Reshaping a nanobody against a bacterial VOC domain protein

The target is a bacterial protein with a VOC (vicinal oxygen chelate) domain, and the binder is a nanobody, numbered here sequentially along its chain.

Target sequence: MITKIATAAVYVEDQQKAKAFWTEKVGFEVFRETPMGPGGSWLEVGPKGAETALVLYPKAMMKGWEQMKPSIVFVCDDIQSTYEKMKANGVQFEGEPKQMQWGTFVTFLDEDGNTFVLKG

Starting nanobody: EVQLVESGGGLVQAGGSLRLSCVASGIGANLDHMAWYRQPPGNERDWVATILLESIIYADSVKGRFTVSRDNAKNTLYLQMNSLEPEDTATYYCWDIENDIWGQGTLVTVSS

Predicted complex (target, then binder):
Amino acid sequence: MITKIATAAVYVEDQQKAKAFWTEKVGFEVFRETPMGPGGSWLEVGPKGAETALVLYPKAMMKGWEQMKPSIVFVCDDIQSTYEKMKANGVQFEGEPKQMQWGTFVTFLDEDGNTFVLKG
Amino acid sequence: EVQLVESGGGLVQAGGSLRLSCVASGIGANLDHMAWYRQPPGNERDWVATILLESIIYADSVKGRFTVSRDNAKNTLYLQMNSLEPEDTATYYCWDIENDIWGQGTLVTVSS
Repeated sequence: MITKIATAAVYVEDQQKAKAFWTEKVGFEVFRETPMGPGGSWLEVGPKGAETALVLYPKAMMKGWEQMKPSIVFVCDDIQSTYEKMKANGVQFEGEPKQMQWGTFVTFLDEDGNTFVLKG
Repeated sequence: EVQLVESGGGLVQAGGSLRLSCVASGIGANLDHMAWYRQPPGNERDWVATILLESIIYADSVKGRFTVSRDNAKNTLYLQMNSLEPEDTATYYCWDIENDIWGQGTLVTVSS
């Protein structure tokens, strides 16, 4: 039986810049960072205690990455305060949190132009 | 649980060739994210090659002499070693990067 979703890939140009974005601006932890030779590291980040990690995967190592955009929704406990903190840390958002029937949502971007949904 | 078993090591004269095998087994085993490392006698492990899906990167010291290939039907990763030199003497390990599992290693001795 499948027991968990282990990882979801996010393709990035510079792993160290992406690491800083997710840890310093978004507030995630580094779960693994293991060198794989000069081509980079196996780099996993996620919120504390999460079972699923994002793999910050080098674009140079994945043919066709342009067609493999993430489709990820992150859940937070207080979307307005989370939005304000992330925005103050320099995260780019598309507009402000919008309340809908099934929750409040806002979109943010990483430094590679990948988009993500924050839900609260 | 994923397990890796290396084989194919042995004694070979300089200039010779060997092919190492790394058989992956267990639920969830695959060859998508793998590496070859080697540990010369009395030294730390050295990186040999990294395999990320279709991308393979080699250490400069082995580039052009070593080639990685896979047989997904047998769940086996290969390291073809040509033009062997005494400096290639080491225990060779395969590493499943995603699962963080190492094989037991296989000894290659290259005599002059």

The site on the target spans strand residues Thr7, Arg32, Thr34, Pro35, Met36, Trp42 and Tyr57, loop residues Gly37, Pro38, Met62 and Lys63, and helical Met61. All structures and binding changes here are computed, not observed. A script chooses the substitutions, always in the binder, and each variant is built on and compared with the best so far, the working design.

1. We begin with p.Thr50Ile in CDR2, where threonine rests against target Met36 and hydrogen-bonds to its backbone. With this substitution, binding is predicted to strengthen. Isoleucine gives up the hydrogen bond but keeps the packing, suggesting that a greasier side chain suits this methionine. Ile50 is carried forward.

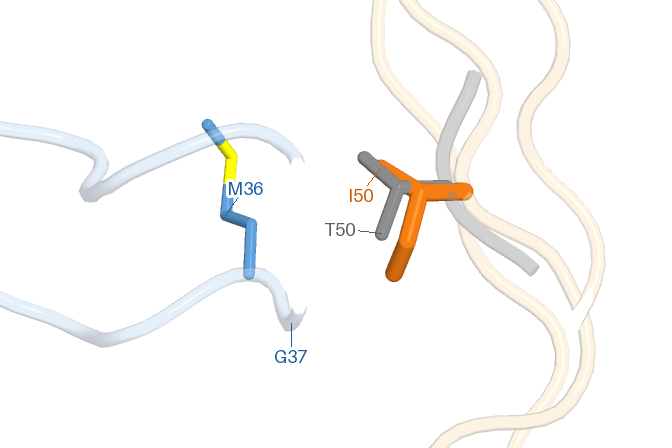
Here p.Thr50Ile is shown by target Met36 and Gly37, with the old side chain gray, the new one orange and target residues blue. Each close-up shows one of several predicted models, with close polar atoms joined by dashes; the text goes by what most predictions agree on, which may be fewer bonds.

2. In p.Ile57Asn, the CDR2 residue replaced lies against target Pro38 and Met61. The modelled binder is likely tighter than the working design. Asparagine still touches Met61 and adds a hydrogen bond to its backbone, as binder Ser55 does with target Lys63. These links may outweigh the lost salt bridge between binder Asp100 and target Arg32. Asn57 stays.

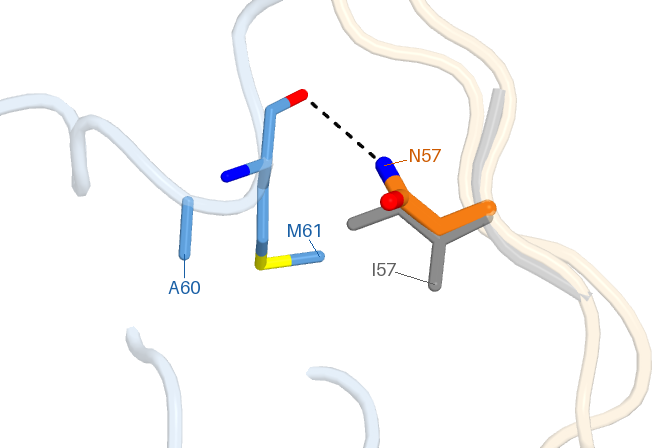
Target Ala60 and Met61 appear with p.Ile57Asn, the old binder laid onto the new pose.

3. The substitution p.Leu52Phe changes a CDR2 leucine nestled against target Met36, Met61 and Met62. This variant is a weaker predicted binder. The ring keeps Met62 but trades the other methionines for target Tyr11, Trp42 and Tyr57, while binder His33 loses its hold on that Tyr57. The exchange seems unprofitable in this setting, and Leu52 remains.

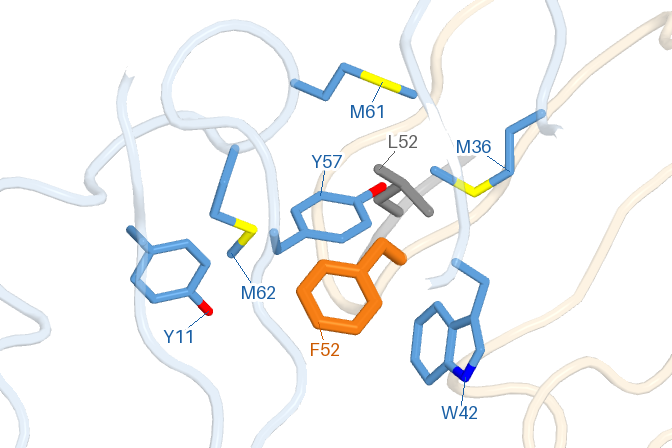
The p.Leu52Phe site is drawn with target Tyr11, Met36, Trp42, Tyr57, Met61 and Met62.

4. With p.Asn57Phe, the binder exchanges the asparagine that touches target Met61 and bonds to its backbone. In the model, this disfavors binding. Phenylalanine lies against target Pro38 and Met61 but, like the original isoleucine, cannot supply that hydrogen bond, which probably explains the setback. Asn57 is kept.

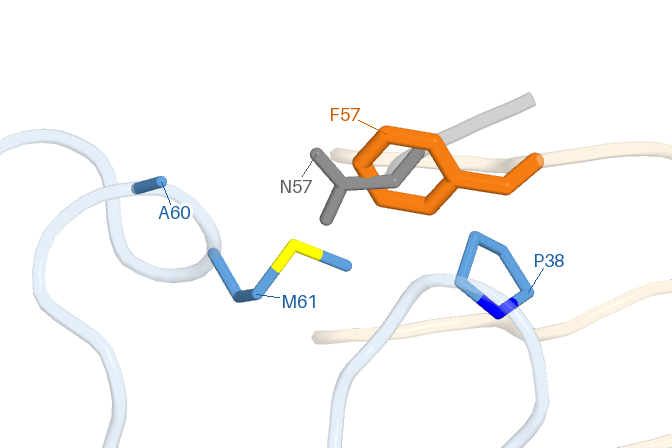
Target Pro38, Ala60 and Met61 accompany p.Asn57Phe.

5. Next, p.Ile50Met replaces the isoleucine now touching target Met36 and Met61. Binding is expected to weaken sharply. Methionine reaches both partners, but binder Leu52 loses target Met36 and Met62. A long, flexible chain may disturb its neighbors where a compact, branched one fits. Ile50 stays.

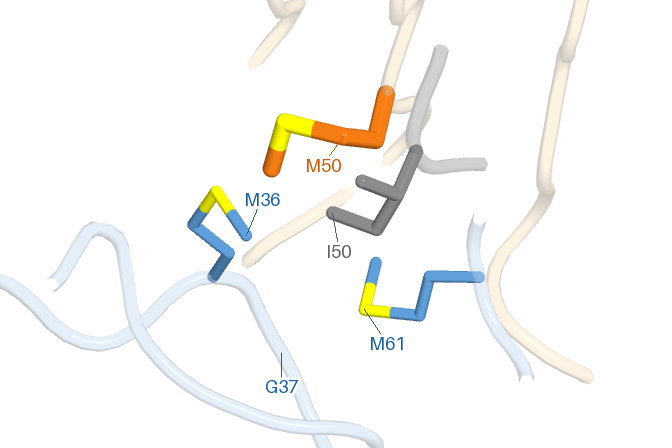
This view shows p.Ile50Met with target Met36, Gly37 and Met61.

6. In CDR2, p.Ser55Val removes a serine that contacts target Met62 and hydrogen-bonds to the Lys63 backbone. The prediction is a looser complex. Valine touches target Met61 instead, and both that hydrogen bond and the one from binder Asn57 disappear. The hydroxyl may help anchor the loop, and Ser55 is retained.

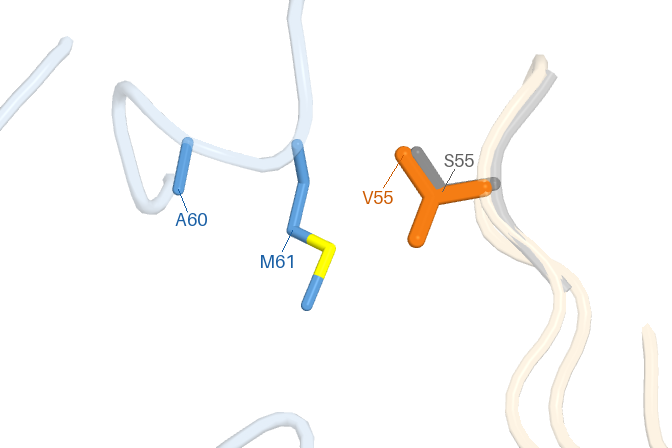
Target Ala60 and Met61 are drawn with p.Ser55Val, the old binder laid onto the new pose.

7. In CDR3, p.Ile97Thr alters a residue that leans on target Met36 and Trp42 and bonds to Arg32 through its own backbone. The variant is computed to be a weaker binder. Threonine loses Met36, the pose shifts, and binder His33 lets go of target Trp42 and Tyr57. A polar group probably suits this hydrophobic patch poorly, so Ile97 remains.

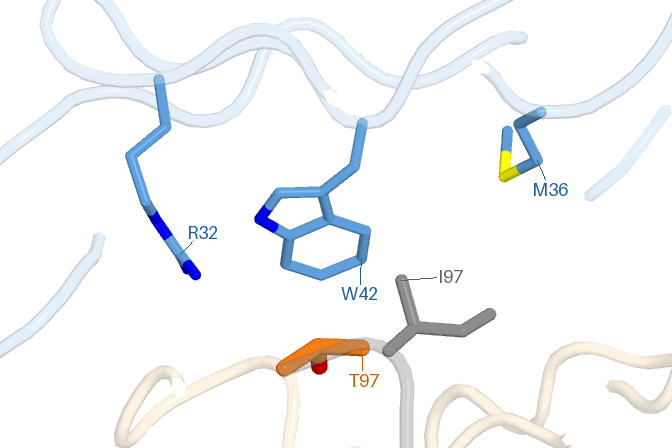
The p.Ile97Thr site appears with target Arg32, Met36 and Trp42.

8. This variant combines p.Leu53Arg, p.Ile97Val and p.Glu98Tyr. In CDR2, Leu53 only grazes target Tyr57 and Met62; in CDR3, Ile97 touches target Met36, and both Ile97 and Glu98 meet Trp42 and Arg32. The set is predicted to be roughly neutral for binding. Arg53 bonds to target Tyr11 and rests on Tyr57, Val97 loses Met36, and Tyr98 keeps glutamate's contacts. Gains and losses may cancel, and none of the three is adopted.

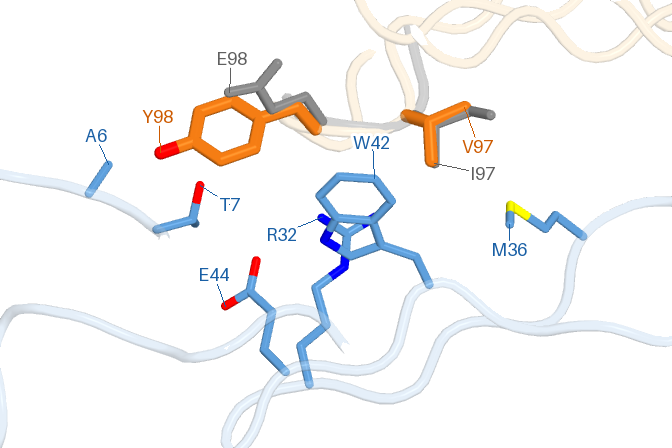
Both p.Ile97Val and p.Glu98Tyr are shown, with target residues including Arg32, Met36 and Trp42.

9. The substitution p.Ile97Leu moves the branch point of the side chain lying on target Met36 and Trp42. Binding should weaken, according to the model. Leucine keeps the same partners, so the contacts do not explain the result. Ile97 stays.

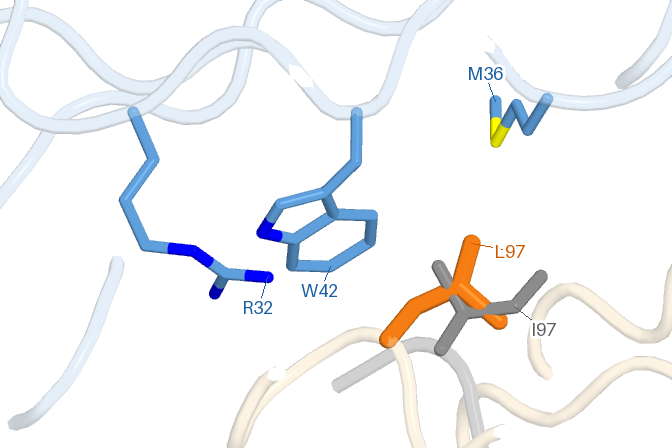
Target Arg32, Met36 and Trp42 frame p.Ile97Leu.

10. With p.Glu98Asp, the binder shortens a residue that rests on target Trp42 and makes a backbone hydrogen bond to Arg32. The modelled variant is likely looser than the working design. Aspartate keeps the bond but loses Trp42, which glutamate and tyrosine both reach, so length may matter more than charge. Glu98 is kept.

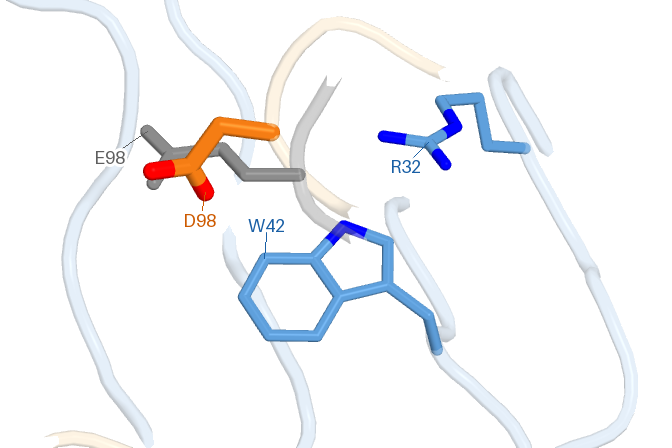
Here p.Glu98Asp appears with target Arg32 and Trp42.

11. Now p.Leu53Val is paired with p.Trp95Leu. The leucine brushes target Tyr57 and Met62, while the CDR3 tryptophan covers target Thr34 and Met36. This is a much weaker predicted binder. Val53 makes no lasting contact, and Leu95 hardly reaches Thr34. Losing the broad ring is a plausible cause, though it is not tested alone. Both are discarded.

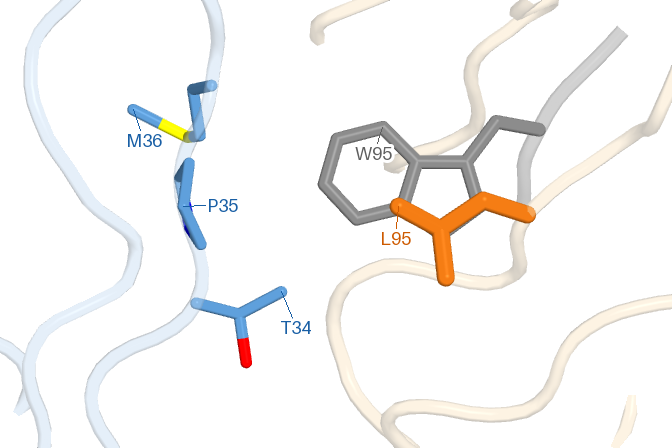
The p.Trp95Leu site is drawn with target Thr34, Pro35 and Met36.

12. In p.Leu52Ile, an isomer replaces the leucine against target Met36, Met61 and Met62. This is computed to disfavor binding. Isoleucine touches only target Tyr57 and Met62, and binder Asn57 stops packing against target Met61. Branching closer to the backbone may unsettle the loop. Leu52 remains.

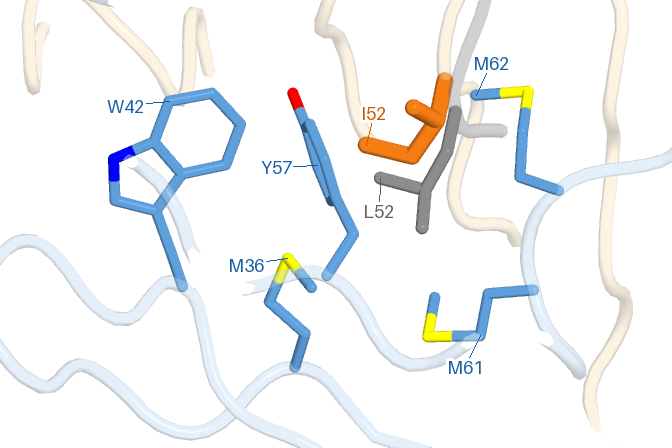
Target Met36, Trp42, Tyr57, Met61 and Met62 surround p.Leu52Ile.

13. Here p.Leu52Phe returns alongside p.Ser55Thr. The leucine touches the three target methionines, and the serine meets Met62 and the Lys63 backbone. With both applied, binding is predicted to strengthen. Phe52 lies against target Trp42, Tyr57 and Met62, while Thr55 preserves serine's contacts. Since Phe52 alone fared worse, threonine appears to tip the balance, perhaps by stiffening the loop while keeping a hydroxyl. Both are carried forward.

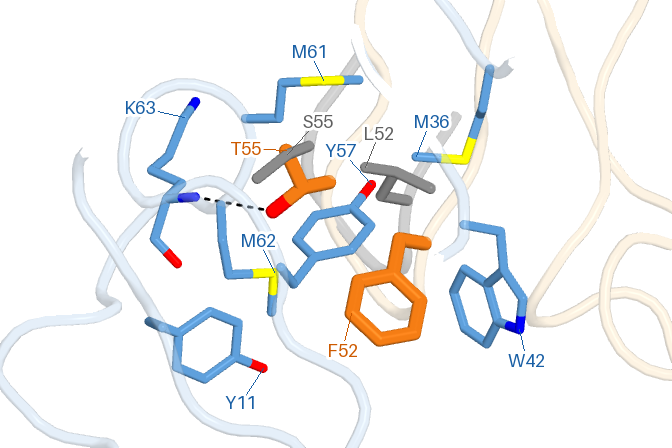
The pair p.Leu52Phe and p.Ser55Thr is shown with target residues including Trp42, Tyr57, Met62 and Lys63.

14. This variant brings together p.His33Val, p.Phe52Asn and p.Leu53Phe. In CDR1, His33 now skims target Trp42; Phe52 touches target Trp42, Tyr57 and Met62, and Leu53 touches Met62. The model points to a tighter complex. Val33 settles against Trp42, Asn52 hydrogen-bonds to Tyr57 while still touching Met62, and Phe53 has no stable partner. The new packing and bond may both help, but credit cannot be divided. All three join the working design.

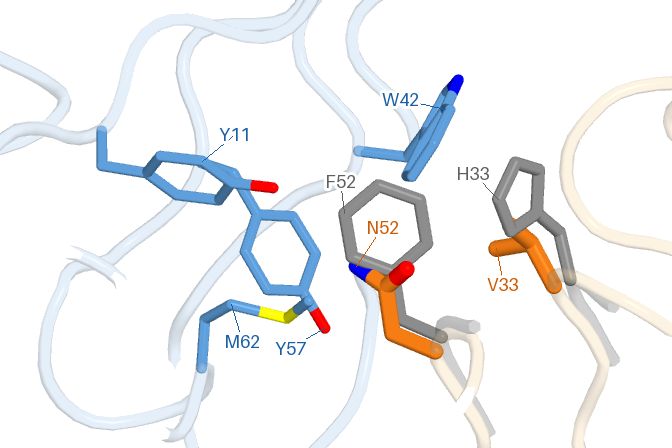
Target Tyr11, Trp42, Tyr57 and Met62 appear with p.Phe52Asn and p.His33Val.

15. The substitution p.Thr55Asp puts a charge where threonine touches target Met62 and Lys63 and bonds to the latter's backbone. The variant is expected to bind far more weakly. Aspartate keeps these contacts and adds a salt bridge to Lys63, but binder Tyr37 and Ile50 lose target Gly37, and binder Trp95 loses Met36. The bridge may not repay those losses and the cost of shedding water. Thr55 stays.

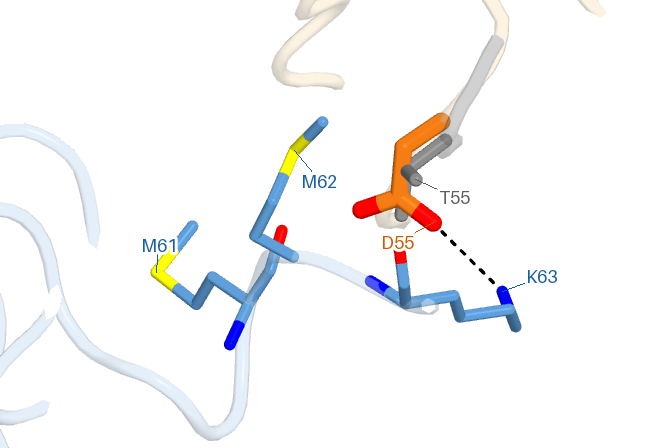
This view shows p.Thr55Asp with target Met61, Met62 and Lys63.

16. Next come p.Thr55Tyr, p.Trp95Lys and p.Asp100Tyr. Thr55 contacts target Met62 and Lys63, Trp95 covers Thr34 and Met36, and Asp100 in CDR3 forms a salt bridge with Arg32. Together they strongly disfavor predicted binding. No reliable pose emerges, so contacts cannot single out a cause, and all three are dropped.

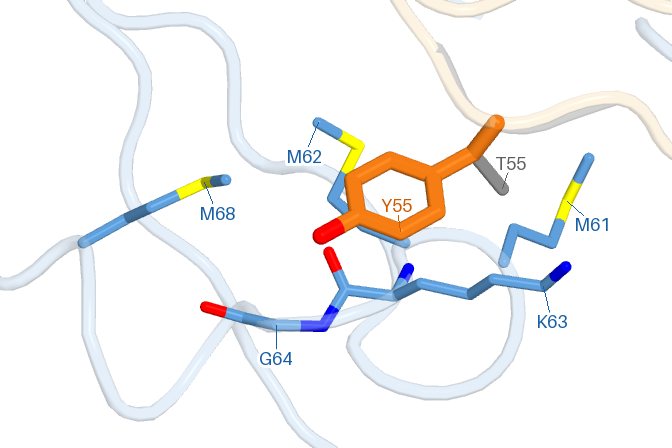
With the variant laid onto the earlier design's pose, p.Thr55Tyr appears by target Met61, Met62, Lys63, Gly64 and Met68.

17. In p.Val33Pro, proline replaces the valine resting on target Trp42. Modelled binding weakens greatly. Proline still touches Trp42, but binder Trp95 and Ile97 lose target Met36, and Ile50 loses Gly37. Its constrained backbone may distort the surrounding surface. Val33 is kept.

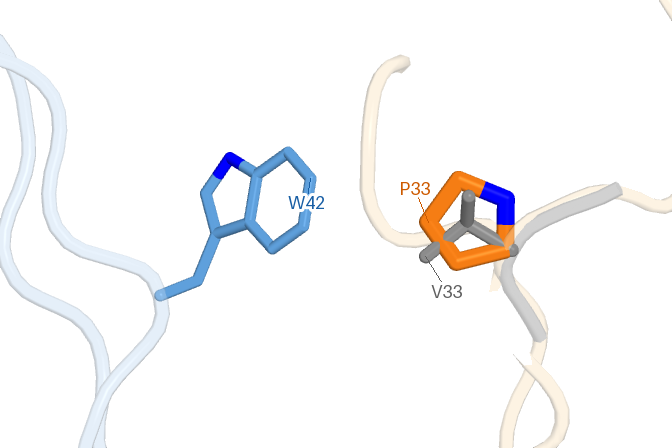
Target Trp42 is drawn with p.Val33Pro.

18. The pair p.Asn52Pro and p.Asp100Ser replaces the asparagine bonded to target Tyr57 and the aspartate bridging to target Arg32. The predicted complex is far looser, and the model cannot place the binder with confidence. Proline may bend CDR2, and serine cannot form a salt bridge, but their effects are not separated. Neither is adopted.

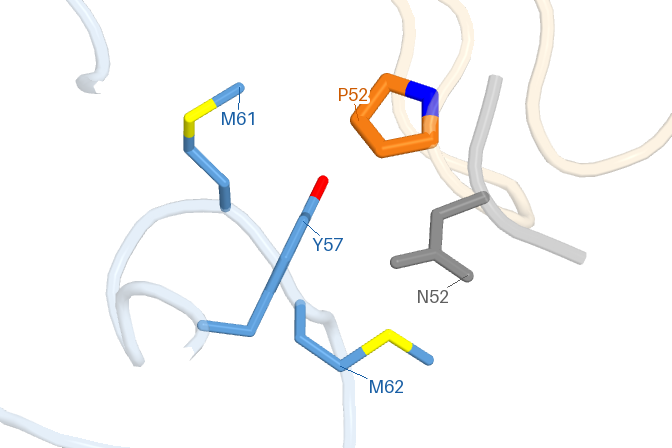
The p.Asn52Pro site is shown with target Tyr57, Met61 and Met62.

The best design overall is variant 14, predicted to bind far better than the start, with a confidently modelled interface. It carries p.His33Val, p.Thr50Ile, p.Leu52Asn, p.Leu53Phe, p.Ser55Thr and p.Ile57Asn.

Final nanobody: EVQLVESGGGLVQAGGSLRLSCVASGIGANLDVMAWYRQPPGNERDWVAIINFETINYADSVKGRFTVSRDNAKNTLYLQMNSLEPEDTATYYCWDIENDIWGQGTLVTVSS

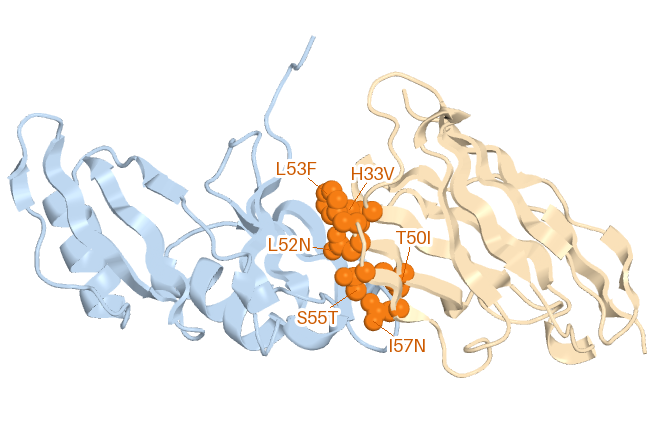
The whole final complex shows the target in pale blue, the binder in pale orange and the changed side chains as orange spheres.

For this target, the predictions favor hydrophobic cover around its Met36 and Trp42: branched isoleucines at binder positions 50 and 97, a broad tryptophan at 95, and a side chain long enough to reach Trp42 at 98. Binder Val33 also meets Trp42, though its benefit is not isolated. In the framework, binder Tyr37 and Trp47 hold the target's Gly37 loop.

Around target Met61 to Lys63, they favor small, neutral hydrogen bonders, namely binder Asn57 and Thr55. Binder position 52 depends on its neighbors, with asparagine bonding to target Tyr57 in the best combination, while position 53 appears peripheral.

The predictions argue against proline at binder position 33, methionine at 50, valine or aspartate at 55, bulky hydrophobes at 57, threonine or leucine at 97, and aspartate at 98. Salt bridges alone are a poor guide: the one from binder Asp100 to target Arg32 appears in the best design and in several that fare worse.